Biochemist: The target is a PadR family transcriptional regulator from Halonotius: MNDLSAFQRDLLFVVVSLDDPYGLGIKSELEAYQDREINPGQLYPNLNELAERGYLDKQQQDKRTNRYVPTEKTRRELATRRQWEAERLDEQTPEAIAQ

The starting design is an 88-residue minibinder: GAKAARDALNDVLKAAKKSDSVDEAELAVENTLQAAYDAGGFAEIAIDEGEGEGETDDERNIRVMNRWWKKFKKIKKKLEKRAAKKHQ

The predicted pose of the binder on its target:
Amino acid sequence: MNDLSAFQRDLLFVVVSLDDPYGLGIKSELEAYQDREINPGQLYPNLNELAERGYLDKQQQDKRTNRYVPTEKTRRELATRRQWEAERLDEQTPEAIAQ
Amino acid sequence: GAKAARDALNDVLKAAKKSDSVDEAELAVENTLQAAYDAGGFAEIAIDEGEGEGETDDERNIRVMNRWWKKFKKIKKKLEKRAAKKHQ
């Protein structure tokens, strides 16, 4: 997880949240989150790198459609990252907002 | 090869121009772009056209893919205008 860019981390969270993680679905969801256009030249090389690193299992549905299924490595590392983030936010923000 | 990739890309863009659905056109184009990218087809197109000297195969593949994407973006804007006019 620490070997990934911020874009790749966001991409993994998007992928794990989708029931059917195919390329256009991933692109659309990440565009909605980041409120910007994401072009294929940023998206597909990063999806392929994540697959090469064992974060995603790239599955060919047919000759033109790929799915990017998150691996157990991804699910475990995202859960750990989410907990780490929550601990930082609880240490820094809860009392400030309430006060 | 280059011819096969170029033919598939030209076919999907031609179909997109005639489409009644922006979403279906975008899906077809995105799937074709992804397949061509995975096969290295954009890099082959660049080499066939005498381009990309000084680039790696991956750099050529990405650059040419983005060029084809820009072609679709122009079509998509026309499709969106057509859909908006029909809605009125």
């Amino acid at each position: 997880m620490n070997d990934l860019s911020a874009f790749q981390r966001d991409l993994l969270f998007v992928v794990v949240s989708l029931d059917d993680p195919y390329g256009l679905g991933i692109k659309s969801e990440l565009e909605a989150y980041q409120d910007r256009e994401i072009n294929p030249g940023q998206l597909y090389p990063n999806l392929n790198e994540l697959a090469e690193r064992g974060y995603l299992d790239k599955q060919q549905q047919d000759k033109r459609t790929n799915r990017y299924v998150p691996t157990e490595k991804t699910r475990r590392e995202l859960a750990t990252r989410r907990q780490w983030e929550a601990e930082r936010l609880d240490e820094q923000t809860p009392e400030a907002i309430a006060q | 090869g280059a011819k096969a990739a170029r033919d598939a890309l030209n076919d999907v863009l031609k179909a997109a121009k005639k489409s009644d659905s922006v979403d279906e056109a975008e899906l077809a184009v995105e799937n074709t772009l992804q397949a061509a990218y995975d096969a290295g087809g954009f890099a082959e197109i660049a080499i066939d056209e005498g381009e990309g000297e000084g680039e790696t195969d991956d750099e050529r593949n990405i650059r040419v893919m983005n060029r084809w994407w820009k072609k679709f973006k122009k079509i998509k804007k026309k499709l969106e205008k057509r859909a908006a006019k029909k809605h009125q």

How does it sit?

Structural biologist: All the structures and binding effects here are computed, not measured. The binder's helix 2 runs from the target's Leu24 and Lys27, past Tyr44, to Lys58. Helix 4 covers the target's Pro40 and Gly41. Each step mutates the parent sequence, meaning the best binder so far, and is compared with it.

Biochemist: What does phenylalanine in place of Asn31 do?

Structural biologist: Asn31 rests against target Arg64. Predicted affinity holds level, so the parent sequence stays. The ring reaches target Lys63, Arg64 and Thr65, apparently to no advantage.

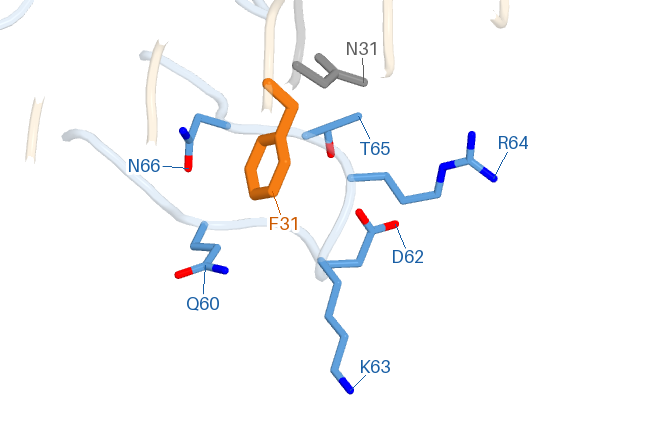
Phenylalanine in place of Asn31 near target Lys63, Arg64 and Thr65, with the old side chain gray, the new one orange and target residues blue. These views use one predicted model apiece and draw its polar contacts as dashes; the description keeps to bonds found in a majority of the models.

Biochemist: And histidine in place of Asp38?

Structural biologist: Asp38 forms a salt bridge with target Lys58 and hydrogen bonds with target Asn48 and Asn66. The mutation is expected to hurt. No reliable pose emerges, but losing the negative charge is a plausible cause.

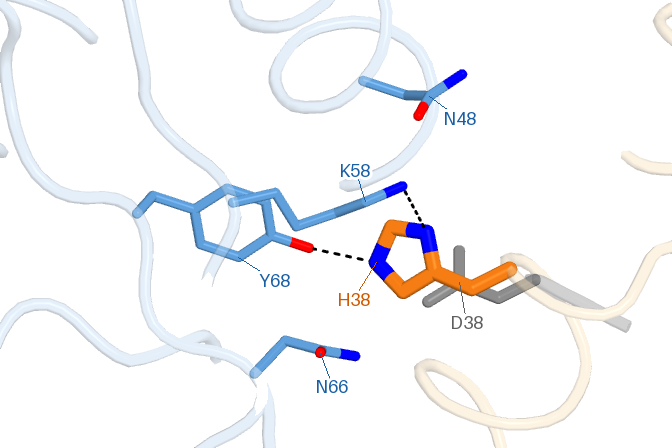
Histidine in place of Asp38, near target Asn48, Lys58 and Asn66.

Biochemist: Phenylalanine in place of Met65?

Structural biologist: Met65 lies against target Pro40. Predicted affinity decreases. The binder's placement is uncertain; perhaps a rigid ring fits less easily than flexible methionine.

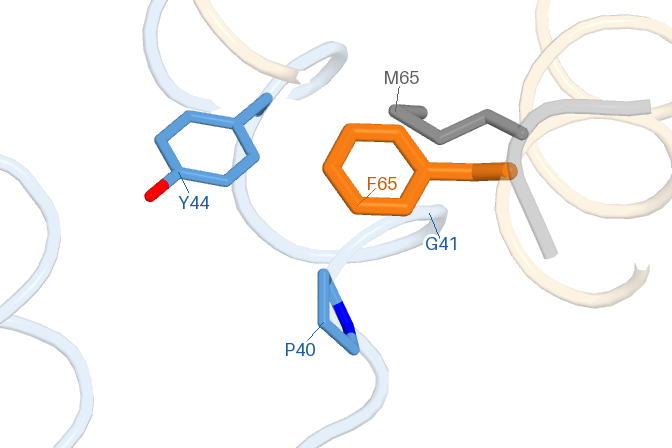
Phenylalanine in place of Met65, near target Pro40, Gly41 and Tyr44.

Biochemist: What about leucine in place of Trp69?

Structural biologist: Trp69 also covers target Pro40. This variant ranks lower and has no dependable pose. Proline often sits well against an aromatic face, which leucine lacks.

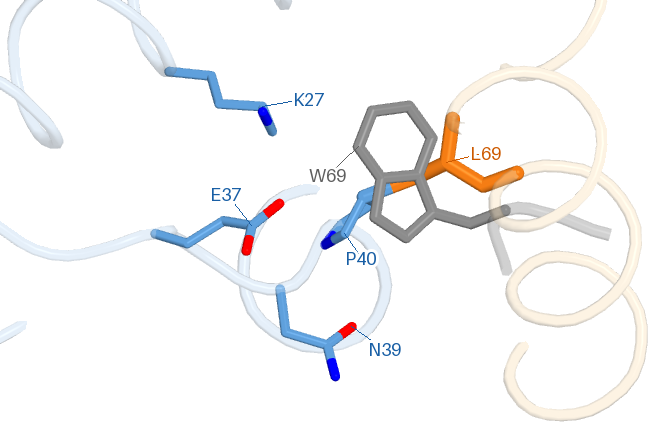
Leucine in place of Trp69, near target Asn39 and Pro40.

Biochemist: Glutamate in place of Asp38, with glycine in place of Ile62?

Structural biologist: Asp38 bonds to target Asn48, Lys58 and Asn66, while Ile62 meets target Gly41 and Pro45. The ranking hardly moves, and neither mutation is kept. Glu38 retains the salt bridge without the hydrogen bonds, and Gly62 only grazes the target. Binder Asn66 settles against target Gly41, while binder Glu26 loses its bridge to target Lys27. Charge may be what counts most at position 38.

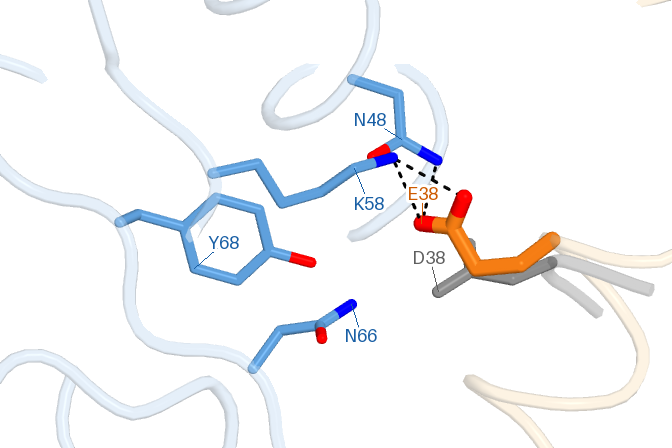
Glutamate in place of Asp38, near target Asn48, Lys58 and Asn66.

Biochemist: Lysine in place of Glu30, plus serine in place of Asn66?

Structural biologist: Glu30 touches target Leu24, pairs with target Lys27 and hydrogen-bonds to target Tyr44. Binder Asn66 bonds to the backbone of target Gly41. Predicted affinity decreases sharply, leaving no trustworthy pose. Repulsion between the lysines could contribute, but so could the shorter serine.

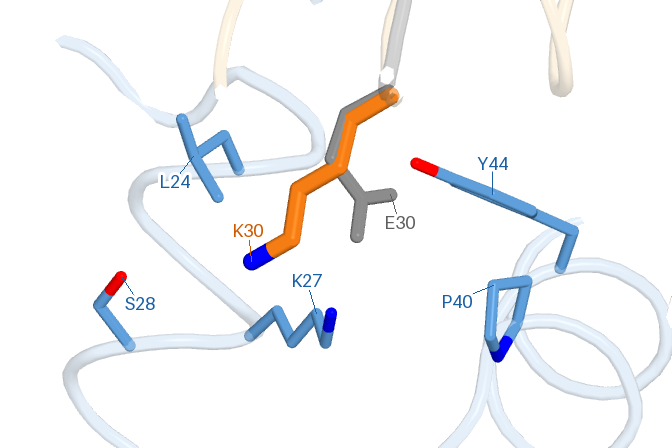
Lysine in place of Glu30, laid onto the earlier pose near target Leu24, Lys27 and Tyr44.

Biochemist: Glutamine in place of Glu26, with glutamate in place of Tyr37?

Structural biologist: Glu26 touches target Leu24 and bridges to target Lys27; Tyr37 lies against target Tyr44 and Pro45. This variant is less likely to bind, by the model, and its contacts are unresolved. Removing either the charge or the ring could be responsible.

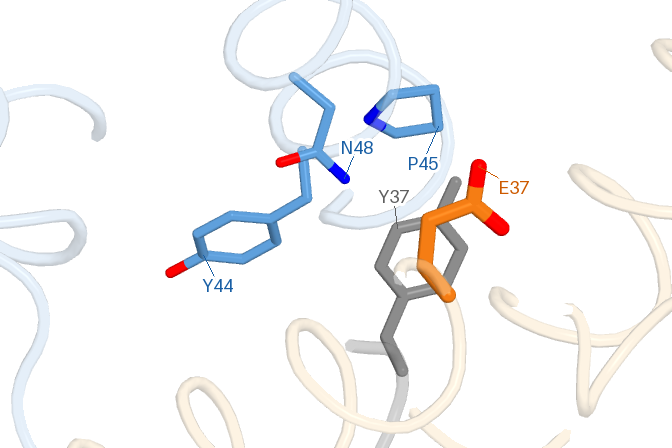
Glutamate in place of Tyr37, near target Tyr44, Pro45 and Asn48.

Biochemist: How about valine in place of Leu27?

Structural biologist: Leu27 contacts target Tyr22 and Leu24. Predicted affinity is about the same, so leucine stays. Valine merely brushes target Leu24, suggesting that this packing contributes little.

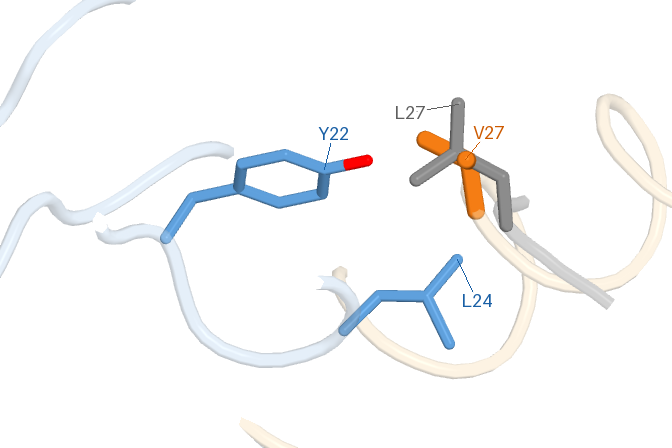
Valine in place of Leu27, near target Tyr22 and Leu24.

Biochemist: Leucine in place of Thr32, and glutamine in place of Asn61?

Structural biologist: Neither original residue touches the target consistently. The pair ranks level with the parent sequence and is dropped. The replacements make no lasting contact either, though binder Asn31 gains a hydrogen bond to target Thr65.

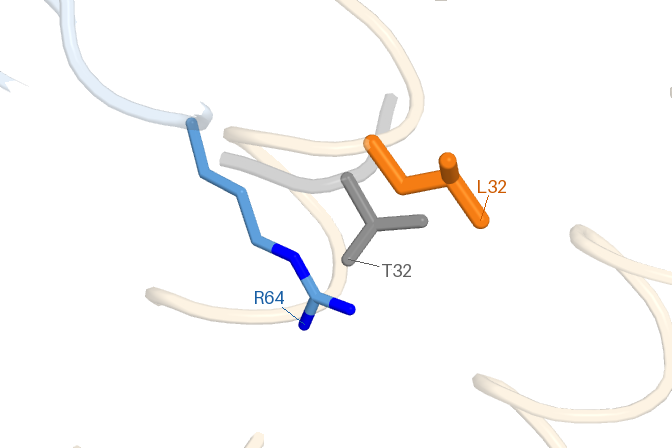
Leucine in place of Thr32, near target Arg64.

Biochemist: Methionine in place of Glu30?

Structural biologist: Glu30 lies across target Leu24 and Lys27, pairing with that lysine and bonding to target Tyr44. Predicted affinity increases greatly, and this becomes the parent sequence. Met30 nestles against those same residues, and its backbone hydrogen-bonds to the tyrosine. Binder Asn31 also bonds to target Thr65. The leucine, the tyrosine ring and the lysine's hydrocarbon stem probably form a patch that rewards nonpolar packing more than a salt bridge.

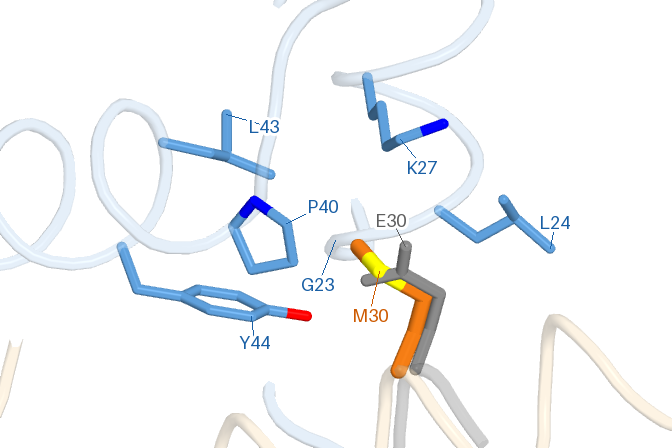
Methionine in place of Glu30, near target Leu24, Lys27 and Tyr44.

Biochemist: Leucine in place of both Tyr37 and Trp69?

Structural biologist: Tyr37 covers target Tyr44 and Pro45, and Trp69 now spans target Lys27, Asn39 and Pro40. The pair is expected to hurt badly. No pose is dependable, but leucines probably cannot replace those broad aromatic surfaces.

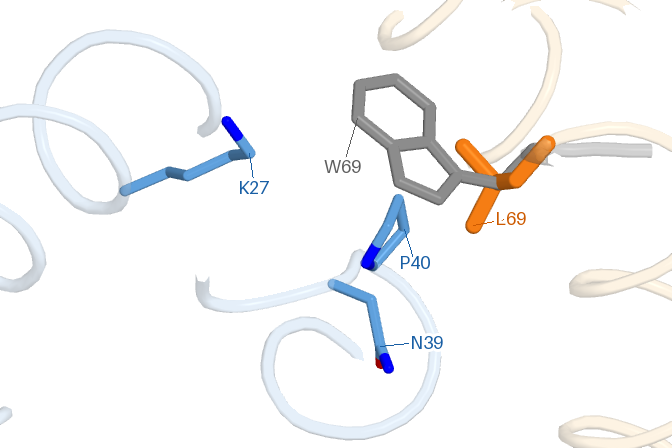
Leucine in place of Trp69, laid onto the earlier pose near target Lys27, Asn39 and Pro40.

Biochemist: Glutamate in place of Asp23?

Structural biologist: Asp23 only skims target Leu24. Predicted affinity is essentially unchanged, and aspartate stays. Glutamate makes the same glancing contact, probably too peripheral to matter.

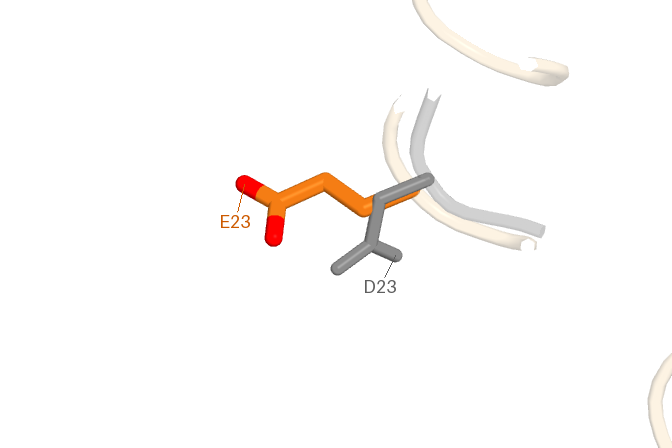
Glutamate in place of Asp23, with no target residue close enough to draw.

Biochemist: What happens with valine in place of Tyr37?

Structural biologist: Tyr37 leans on target Tyr44 and Pro45. The mutation is expected to reduce affinity. Valine keeps the tyrosine contact but misses the proline, so reach seems important. Meanwhile binder Met65 gains contact with target Gly41, and binder Asn66 shifts its hydrogen bond from that glycine to target Asn39.

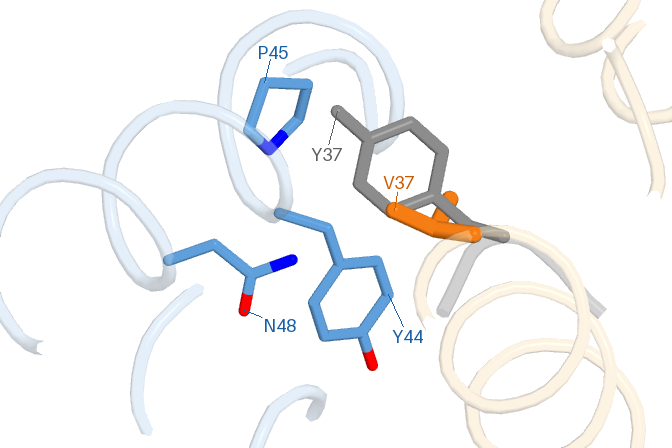
Valine in place of Tyr37, near target Tyr44 and Pro45.

Biochemist: Alanine in place of Asp38?

Structural biologist: Asp38 still bonds to target Asn48, Lys58 and Asn66. This step ranks far lower. Alanine makes no lasting contact. Since histidine also ranks lower, while glutamate is tolerated in a paired step, the site appears to want an acid.

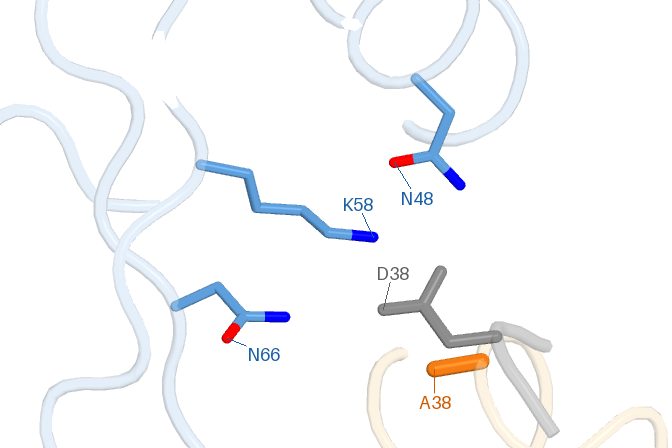
Alanine in place of Asp38, near target Asn48, Lys58 and Asn66.

Biochemist: Glutamine in place of Glu26, with arginine in place of Leu33?

Structural biologist: Glu26 meets target Leu24 and pairs with target Lys27; Leu33 touches target Pro40. The variant is much less likely to bind, by the model, and cannot be placed reliably. A lost salt bridge, a bulky charge at a nonpolar contact, or both might explain it.

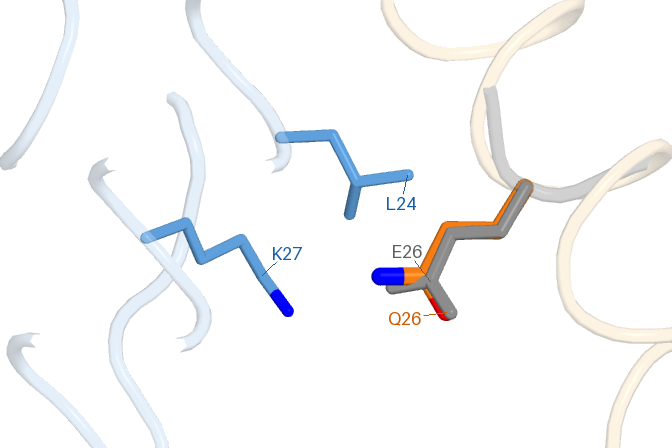
Glutamine in place of Glu26, laid onto the earlier pose near target Leu24 and Lys27.

Biochemist: And glutamate in place of Gln34?

Structural biologist: Gln34 sits against target Tyr44 and Asn66, hydrogen-bonding to the latter. The mutation is expected to enhance affinity and joins the parent sequence. Glu34 keeps those contacts and adds a hydrogen bond to target Tyr68, which glutamine makes in the starting design. A carboxylate may hold both partners better.

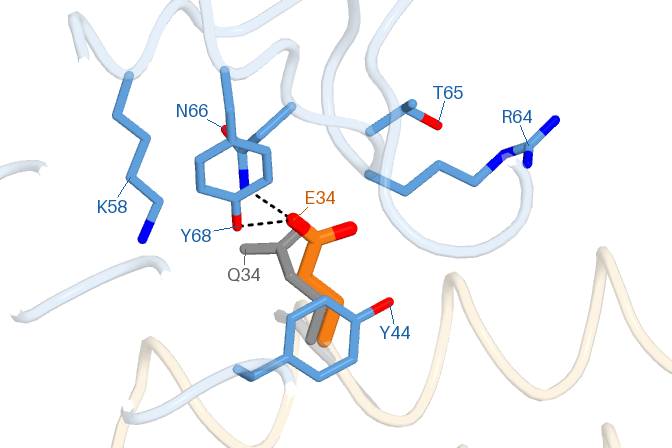
Glutamate in place of Gln34, near target Tyr44, Asn66 and Tyr68.

Biochemist: Isoleucine in place of Ala36, with aspartate in place of Asn66?

Structural biologist: Ala36 has no persistent target contact, and binder Asn66 bonds to the backbone of target Gly41. The pair is expected to help, and both are carried forward. Ile36 stays off the interface, while Asp66 keeps the bond and also touches target Asn39. Aspartate may accept that bond more strongly, or isoleucine may steady the binder's fold; their effects cannot be separated.

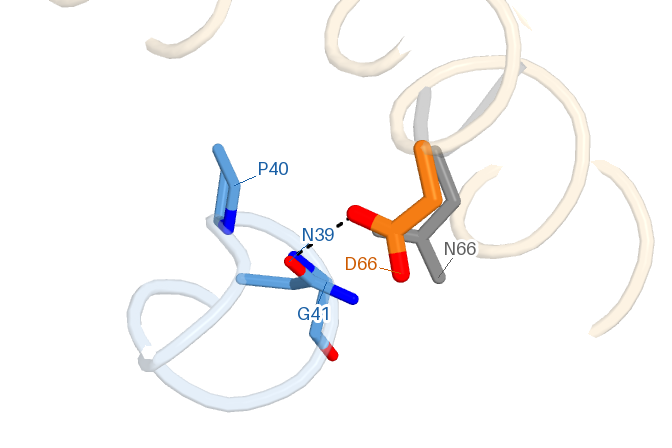
Aspartate in place of binder Asn66, near target Asn39, Pro40 and Gly41.

Biochemist: Isoleucine in place of Glu26, with methionine in place of Glu34?

Structural biologist: Glu26 touches target Leu24 and bridges to target Lys27. Glu34 rests on target Tyr44 and bonds to target Asn66 and Tyr68. Predicted affinity decreases steeply. Ile26 still meets target Leu24, and Met34 contacts target Tyr44, Thr65 and Asn66, but the salt bridge and hydrogen bonds vanish. Binder Leu27 also loses target Tyr22, and binder Asn31 its bond to target Thr65. Packing apparently cannot replace the polar links.

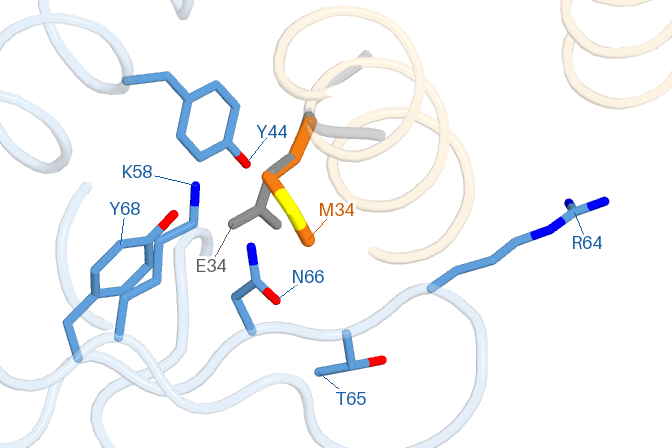
Methionine in place of Glu34, near target Tyr44, Thr65, Asn66 and Tyr68.

Biochemist: Which design ranks highest overall?

Structural biologist: It is this one: GAKAARDALNDVLKAAKKSDSVDEAELAVMNTLEAIYDAGGFAEIAIDEGEGEGETDDERNIRVMDRWWKKFKKIKKKLEKRAAKKHQ

It carries Met30, Glu34, Ile36 and Asp66, ranks far higher than the start, and has a confidently predicted interface.

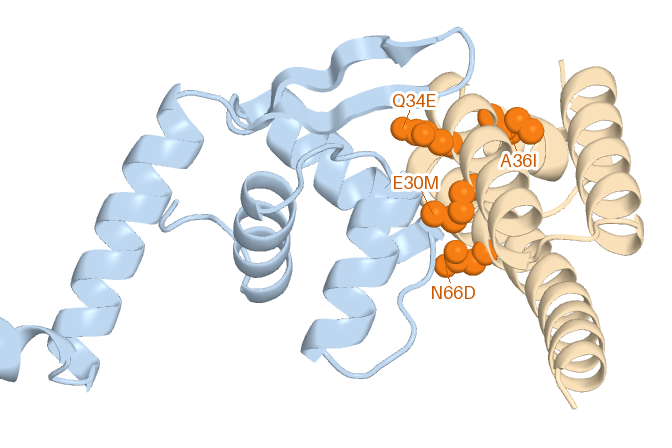
The final complex, with the target pale blue, the binder pale orange and side chains that differ from the start as orange spheres.

Biochemist: So what does this target want from a binder?

Structural biologist: On helix 2, the predictions favor nonpolar methionine at position 30, against target Leu24, Lys27 and Tyr44. They favor acids at 34, for target Asn66 and Tyr68, and at 38, for target Lys58, with an aromatic ring at 37 over target Tyr44 and Pro45. Binder Glu26 seems worth keeping, though it changes only in paired steps.

On helix 4, they favor Met65 and Trp69 around target Pro40, and a hydrogen-bond acceptor at 66 facing target Gly41, with aspartate supported only alongside binder Ile36. They argue against shrinking the aromatics, placing phenylalanine at 65 or removing the acid at 38, and, less certainly, against positive charges at 30 or 33.